Mutating a nanobody against an ArsR family regulator

Target, an ArsR family transcriptional regulator from unclassified Aquabacterium (possibly one domain of it): MNVSASVAKIVGVLSCYLRQNPLASDTLVGIAQWWLKSDEVSLVDLAHALKQMEQAGVIEASNAADGQVRYRRTGLNAKVDEALDRFIADS

Starting design, a 122-residue nanobody: QVQLVETGGGLVQAGGSLRLSCAASGNLSSIDLLGWYRQAPGKQRELVAAINSRGTAWYADSVQGRFTISRDNAKNAVYLQMNSLTPEDTAVYFCNAERRRRPLFGDPENYWGQGTQVTVSS

Backbone model:
Amino acid sequence: MNVSASVAKIVGVLSCYLRQNPLASDTLVGIAQWWLKSDEVSLVDLAHALKQMEQAGVIEASNAADGQVRYRRTGLNAKVDEALDRFIADS
Amino acid sequence: QVQLVETGGGLVQAGGSLRLSCAASGNLSSIDLLGWYRQAPGKQRELVAAINSRGTAWYADSVQGRFTISRDNAKNAVYLQMNSLTPEDTAVYFCNAERRRRPLFGDPENYWGQGTQVTVSS
Repeated sequence: MNVSASVAKIVGVLSCYLRQNPLASDTLVGIAQWWLKSDEVSLVDLAHALKQMEQAGVIEASNAADGQVRYRRTGLNAKVDEALDRFIADS
Repeated sequence: QVQLVETGGGLVQAGGSLRLSCAASGNLSSIDLLGWYRQAPGKQRELVAAINSRGTAWYADSVQGRFTISRDNAKNAVYLQMNSLTPEDTAVYFCNAERRRRPLFGDPENYWGQGTQVTVSS
């Protein structure tokens, strides 16, 4: 799957954003538009990055009443901070 | 407030095309993201396509290459051109408009149309 360097770069950018904006919450397209500020990111690659971060326990998804899915970091604690910092270092 | 009205749905045979239109009351220039979502019976609403104020478009993987989203600010409208339709595209299609404050604190304002039915027969 096309998850290699592109996905790792996205994970790093998202991790940096969440370190600087710990209360941020947004939909898939909102993340592309506002967190990544990139006209060139594919939603497939972004979804893979979010899945990787979700599996690592640093990001979570929630359903809004209108059916939209929003993503946010799982906690504002040092454990999540350290995991995000590892993603930034590895990206 | 923004009000959205979808038109252009209907019954079409597989392989066919439809063009959905969404007319907005209010100025779309204040809207950060415009999009089309769809919901089939018994399924959750899912993103189909979105377009930002600069004209950048994003598509769900299942429609990439077959559907095209566009906007016409002069007509205060957003469109979805749907080609090569299959029965799996059968759903109610909803227009969505999203407005956000900067910096991005709190939930954005979302506006939804009432939906238009698209039925693709085999």

The site combined a helical patch on the target (Val29, Ala32, Gln33, Trp34, Leu43 and Val44), loop residues including Asp26, Asp39, Val41 and Asp66, and strand residues Gln68 and Arg70. In the starting model, the nanobody's CDR1 lay against the helical patch, CDR2 spanned that patch and target Asp39, and CDR3 reached target Asp26, Trp34 and Gln68. The framework also took part, at target Val29, Val44, Asp66 and Gln68.

Every structure and binding verdict here came from computation, and none was measured. Numbering runs sequentially along each chain, without an antibody scheme. All mutations were in the nanobody, and each mutant was built on and compared with the current lead, initially the starting design.

Aspartate in place of Thr56 in CDR2 gave a much poorer predicted binder. The threonine had lain against target Asp39 and hydrogen bonded to it, whereas the mutant could not be placed reliably on the target. Swapping a hydroxyl for a carboxylate beside another carboxylate probably turned attraction into repulsion.

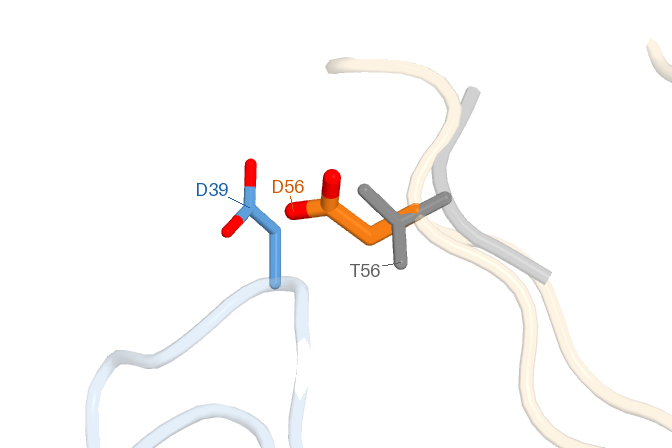
Aspartate in place of Thr56 near target Asp39, with the old side chain gray, the new one orange and target residues blue. The close-ups each come from a single predicted structure, whose polar contacts are dashed; the discussion ignores those that don't recur across predictions.

Threonine in place of Asn52, asparagine in place of Thr56 and tryptophan in place of Pro108 were together expected to hurt. In CDR2, Asn52 had hydrogen bonded to target Gln33 and Thr56 to target Asp39, while Pro108 in CDR3 had only grazed target Arg70. No dependable arrangement of the complex emerged, and the loss could not be assigned to any one mutation.

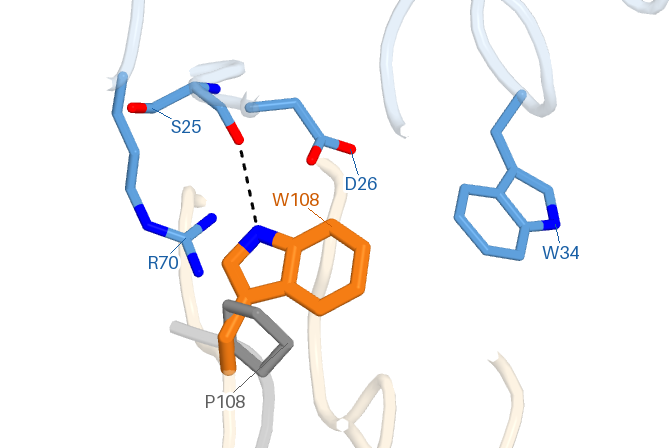
Tryptophan in place of Pro108, with target Ser25, Asp26, Trp34 and Arg70.

Valine in place of Leu104 in CDR3 left predicted binding about the same, so the current lead stayed. The leucine had rested against target Trp34, but the shorter valine made no lasting contact, and Asn52 also lost its packing against target Gln33. The leucine's contact therefore appeared dispensable.

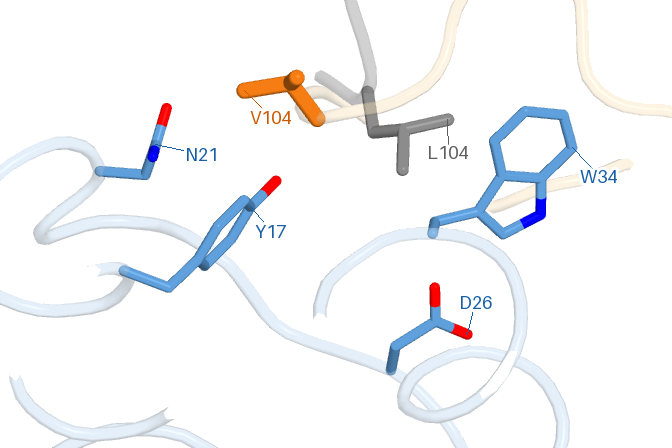
Valine in place of Leu104, with target Tyr17, Asn21, Asp26 and Trp34.

With threonine in place of Tyr59 in CDR2, the nanobody was expected to be a weaker binder. Both side chains merely brushed target Leu43. The mutant even gained contacts elsewhere, including hydrogen bonds from Arg45 to the backbone of target Asp66 and from Asn52 to target Asp39, so the contacts did not explain the decline.

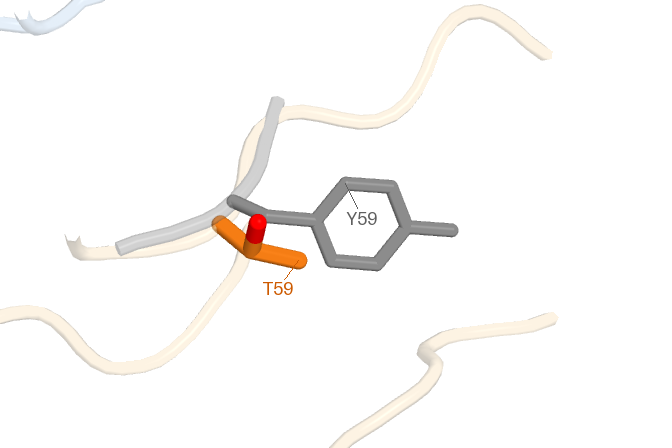
Threonine in place of Tyr59, with no target residue near enough to draw.

A mutant with methionine in place of Leu33, serine in place of Asn52 and tryptophan in place of Leu104 was a far poorer predicted binder. Leu33 in CDR1 had nestled against target Val29 and Gln33, Asn52 had hydrogen bonded to that glutamine, and Leu104 had met target Trp34. Disturbing all three CDRs along one helix may have spoiled the fit, but the mutant's position was too uncertain to say how.

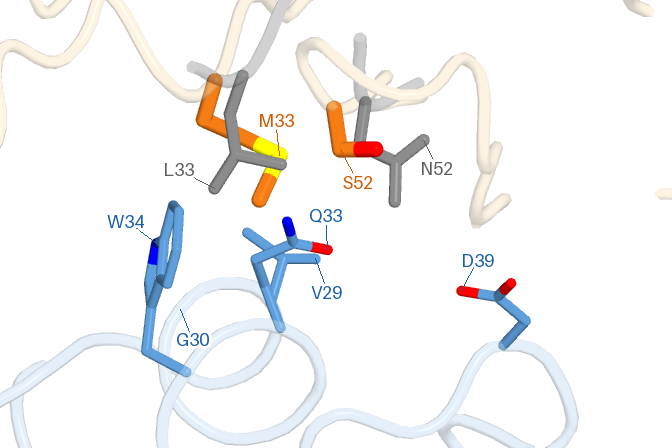
Methionine in place of Leu33 and serine in place of Asn52, with target Val29, Gly30, Gln33, Trp34 and Asp39.

Tyrosine in place of Arg100 in CDR3 was expected to help, and this mutant became the current lead. The arginine had formed a salt bridge with target Asp26 while lying against target Trp34. Tyrosine gave up the salt bridge and kept the tryptophan contact. A flat, fairly rigid ring may have suited the indole better than a flexible charged chain did.

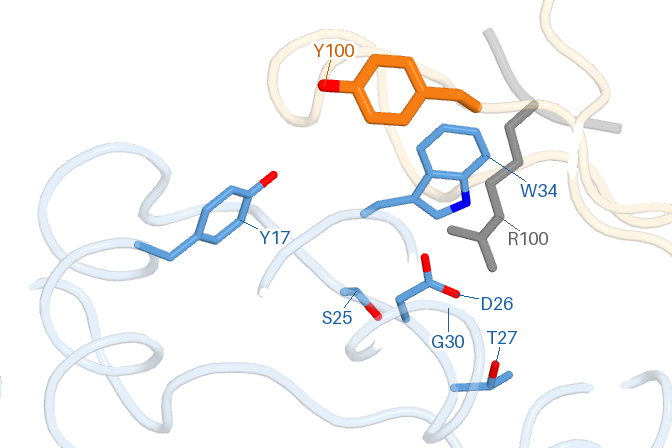
Tyrosine in place of Arg100, with target residues including Asp26, Gly30 and Trp34.

Glutamine in place of Phe105 in CDR3 produced a better predicted binder and was carried forward alongside Tyr100. Neither side chain held a persistent contact with the target. Nearby, however, Leu104 now settled against target Trp34 and Asp107 against target Arg70. The benefit was presumably indirect, perhaps because a polar residue let the loop sit differently than an unpartnered hydrophobic ring had.

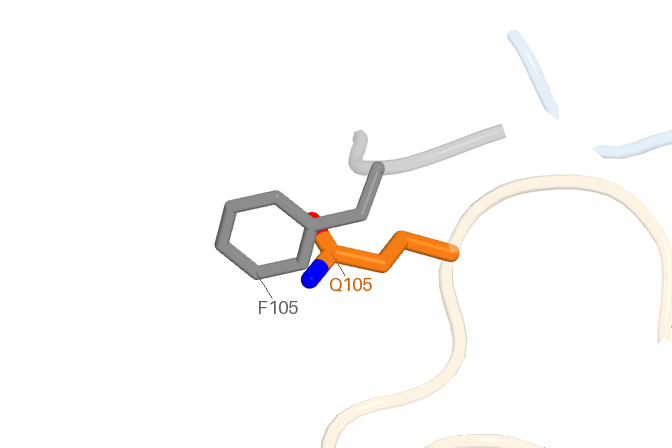
Glutamine in place of Phe105, with no target residue within drawing range.

Asparagine in place of Arg102, glutamate in place of Leu104 and alanine in place of Pro108, all in CDR3, made a mutant expected to be a stronger binder. It became the current lead. Arg102 had skimmed target Trp34, Leu104 had leaned on it, and Pro108 had rested on target Arg70. Of the replacements, only Glu104 stayed near the target, lightly touching its Tyr17, Asn21 and Ala24.

Asp107 also left target Arg70, while Pro103 took up contact with target Trp34. A rearranged loop that presented proline to the indole could account for the gain, though no single mutation could be credited. In this design Tyr100 also lay against target Asp26 and hydrogen bonded to it.

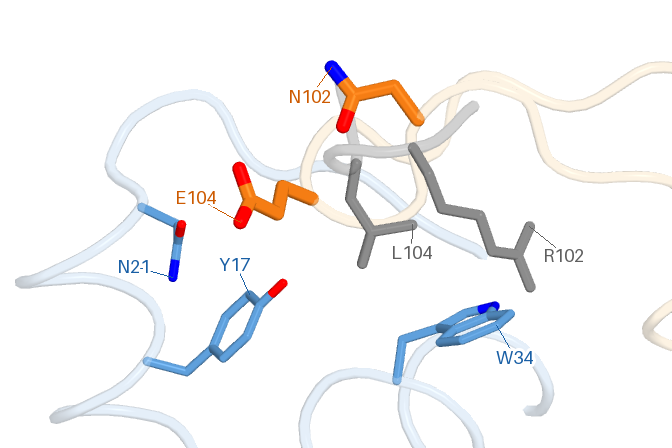
Glutamate in place of Leu104 and asparagine in place of Arg102, with target Tyr17, Asn21 and Trp34.

Proline in place of Gly106 in CDR3 was expected to hurt badly. The glycine had passed lightly by target Ser25, Asp26 and Arg70, and the proline pressed against the serine. New contacts appeared at target Trp34 and Asp39, but Leu33 and Trp58 came away from target Gln33, and Asp61 from target Val44. Proline restricts the backbone far more than glycine does, and it may have forced a loop shape that unseated the rest of the interface.

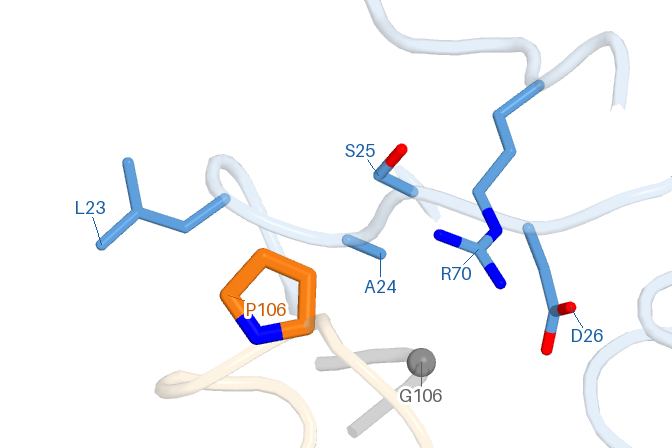
Proline in place of Gly106, with target Leu23, Ala24, Ser25, Asp26 and Arg70.

Combining valine in place of Leu33, methionine in place of Tyr100 and glutamate in place of Gly106 gave a much poorer predicted binder. Val33 reached target Gln33 and Trp34 but missed Val29, which the leucine had covered. Met100 kept target Trp34 and lost target Asp26, and Glu106 found no stable partner. Asp32 and Pro103 also slipped off target Trp34. Any of the mutations could have contributed.

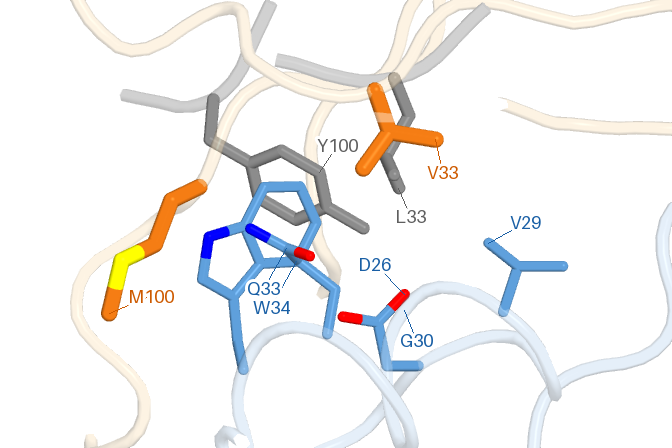
Valine in place of Leu33 and methionine in place of Tyr100, with target Asp26, Val29, Gly30, Gln33 and Trp34.

The mutant with leucine in place of Asn52, methionine in place of Tyr100 and arginine in place of Pro103 was expected to be a far weaker binder. Leu52 touched target Ala32 instead of hydrogen bonding to target Gln33, Met100 lost the hydrogen bond to target Asp26, and Arg103 met target Trp34 as the proline had. The nanobody shifted on the site. Ser53 picked up target Gln33, but Leu33 lost its hold on the helix and Arg54 its salt bridge with target Asp39. Removing polar anchors may have allowed the slide.

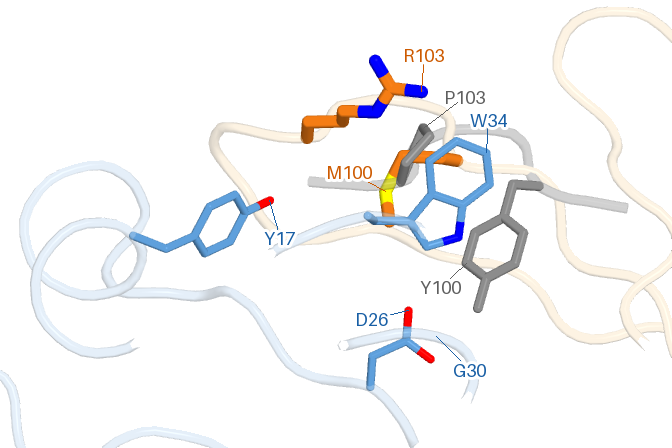
Methionine in place of Tyr100 and arginine in place of Pro103, with target Tyr17, Asp26, Gly30 and Trp34.

Tryptophan in place of Tyr59 made no appreciable difference to predicted binding and was not kept. Like the tyrosine, it only grazed target Leu43. Since threonine had been expected to hurt here, a large aromatic residue may have mattered for supporting the nanobody's own structure next to Trp58.

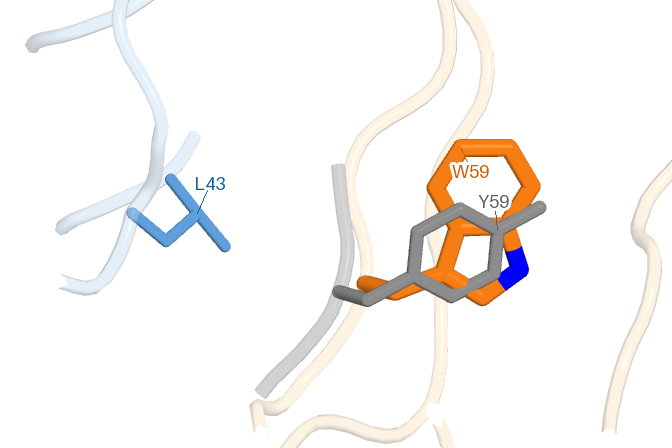
Tryptophan in place of Tyr59, with target Leu43.

Isoleucine in place of Leu33 was expected to be neutral, and the current lead was retained. It covered target Val29 and Gln33 just as leucine had, consistent with a spot that accepted either branched hydrophobic side chain of this size. Glu98 in CDR3 no longer sat close to the like-charged target Asp26, but that brought no evident gain.

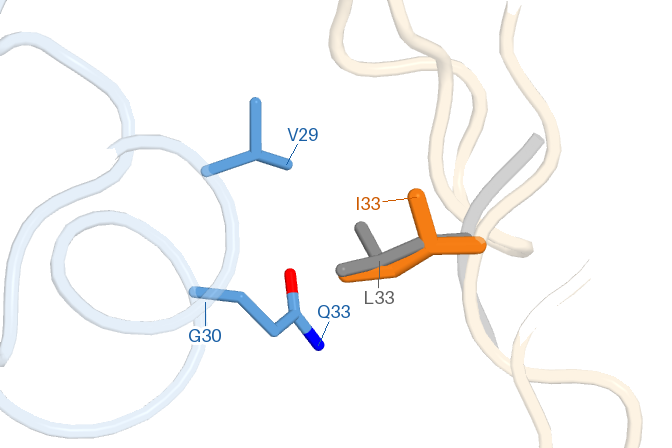
Isoleucine in place of Leu33, with target Val29, Gly30 and Gln33.

Lysine in place of Tyr100 yielded a far poorer predicted binder. It kept the contact with target Trp34 and replaced the hydrogen bond to target Asp26 with a salt bridge, but its positive charge also came near target Arg70. Glu104 gained a backbone hydrogen bond with target Ala24, while Leu33 and Trp58 lost target Gln33 and Glu98 lost its hydrogen bond to target Gln68. As with the original arginine, pairing with the aspartate seemed a poor substitute for the tyrosine ring.

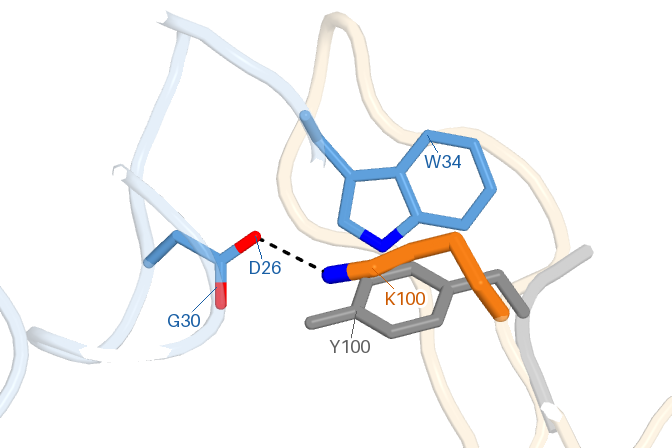
Lysine in place of Tyr100, with target Asp26, Gly30 and Trp34.

Phenylalanine in place of Tyr100, leucine in place of Gln105 and tyrosine in place of Asn110 were jointly expected to hurt a great deal. Phe100 stayed on target Trp34 but had no hydroxyl for target Asp26. Leu105 lost the glutamine's faint contact with target Leu23, Ala24 and Ser25. Tyr110 did more than the asparagine had, hydrogen bonding to target Asp26 and lying against target Thr27, Gln68 and Arg70. Yet Asp61, Glu98 and Pro103 each lost a contact, so a richer local fit may have come at the expense of the wider one. The mutations' effects could not be separated.

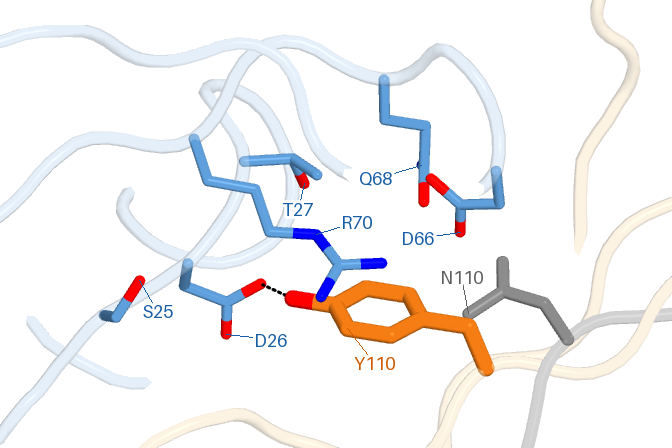
Tyrosine in place of Asn110, with target residues including Asp26, Thr27, Gln68 and Arg70.

With asparagine in place of Tyr100, the design was expected to be a weaker binder. The amide preserved the hydrogen bond to target Asp26 and still reached target Trp34, but it lacked the ring's packing against the aspartate. Contacts around target Trp34 were reshuffled, and those with target Val44 and from Glu98 to target Gln68 were lost. A neutral hydrogen bond donor apparently did only part of the tyrosine's job.

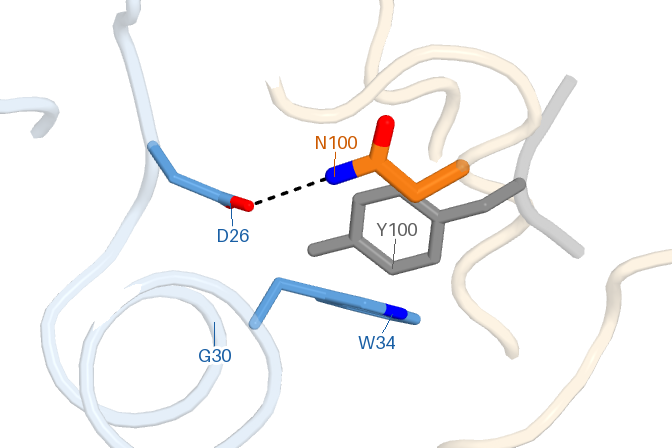
Asparagine in place of Tyr100, with target Asp26, Gly30 and Trp34.

Glutamine in place of Trp58 in CDR2 made a much poorer predicted binder, with no credible placement on the target. The tryptophan had spread across target Val29, Ala32, Gln33 and Leu43 while hydrogen bonding to the backbone of target Val41. Glutamine can donate a hydrogen bond, but it probably could not replace that broad nonpolar surface.

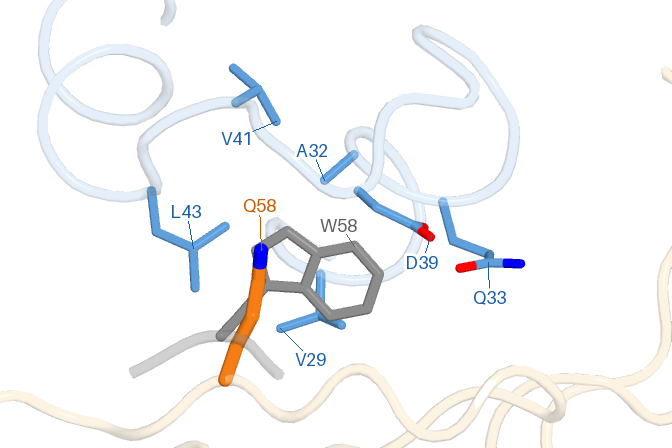
Glutamine in place of Trp58, with target Val29, Ala32, Gln33, Asp39, Val41 and Leu43.

Proline in place of Ala50 in CDR2 was expected to hurt. It touched target Val29 as the alanine had, but Trp58 lost contact with target Val29 and Gln33, and framework Tyr37 lost its hydrogen bond to target Gln68. The ring may have crowded its neighbors or distorted the backbone beneath them.

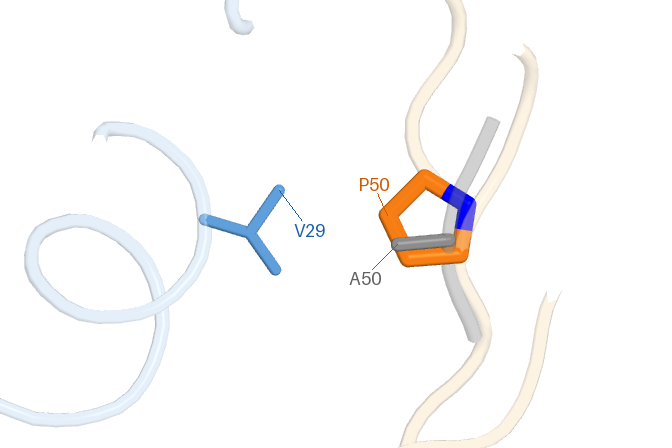
Proline in place of Ala50, with target Val29.

Methionine in place of Tyr100, this time alone, was expected to give a far weaker binder. It remained against target Trp34 but lost the hydrogen bond and packing with target Asp26. Asp32 gained a hydrogen bond to target Gln33, while Leu33, Asp61 and Glu98 lost contacts. Hydrophobic contact alone appeared insufficient here, and this mutation could by itself have explained the poor predictions for the earlier combinations containing it.

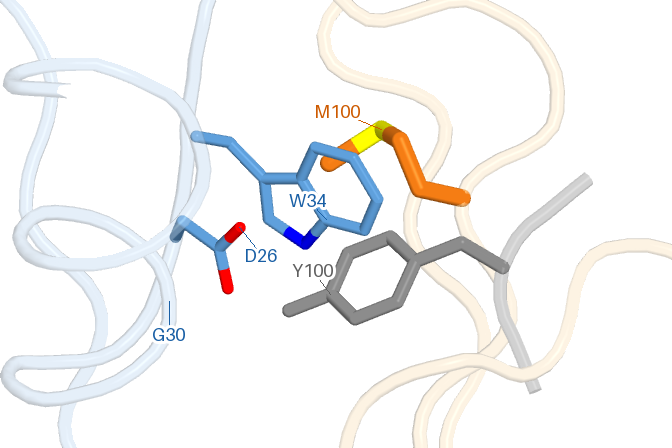
Methionine in place of Tyr100, with target Asp26, Gly30 and Trp34.

The best design overall carried Tyr100, Asn102, Glu104, Gln105 and Ala108, all in CDR3. It was a far better predicted binder than the starting design, although its modeled interface was only moderately confident.

Final design: QVQLVETGGGLVQAGGSLRLSCAASGNLSSIDLLGWYRQAPGKQRELVAAINSRGTAWYADSVQGRFTISRDNAKNAVYLQMNSLTPEDTAVYFCNAERYRNPEQGDAENYWGQGTQVTVSS

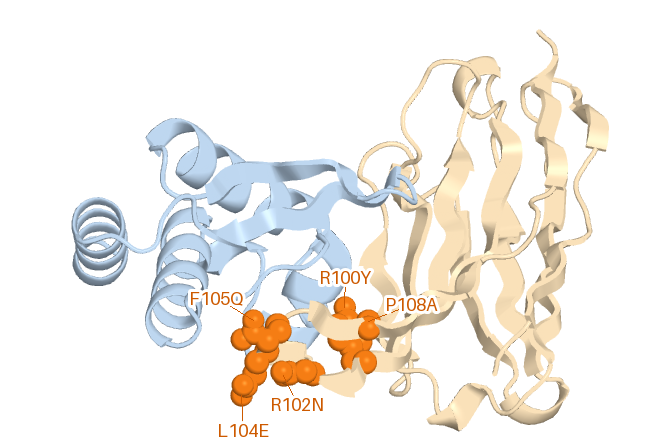
The final complex, with the target pale blue, the nanobody pale orange and side chains that differ from the start as orange spheres.

Against this target, the predictions favored covering the helical patch around its Val29 with nonpolar side chains: tryptophan at nanobody position 58, leucine or isoleucine at 33, and a small alanine at 50. Polar partners bordered that patch, with Asn52 meeting target Gln33, and Arg54 and Thr56 meeting target Asp39. Framework Leu47 and Asp61 against target Val29 and Val44, and Tyr37 and Trp112 at the target's Asp66 and Gln68, completed the modeled interface but were never varied.

In CDR3, the predictions favored tyrosine at 100, which offered both a ring for target Trp34 and a neutral hydrogen bond to target Asp26. They also favored glutamine over phenylalanine at 105 and, as a group, Asn102, Glu104 and Ala108, which left Pro103 against target Trp34. They disfavored a negative charge at 56, proline at 50 or 106, glutamine at 58, threonine at 59, and a positively charged or purely hydrophobic chain at 100. A new contact or salt bridge was no guarantee of better predicted binding, especially when established contacts elsewhere gave way.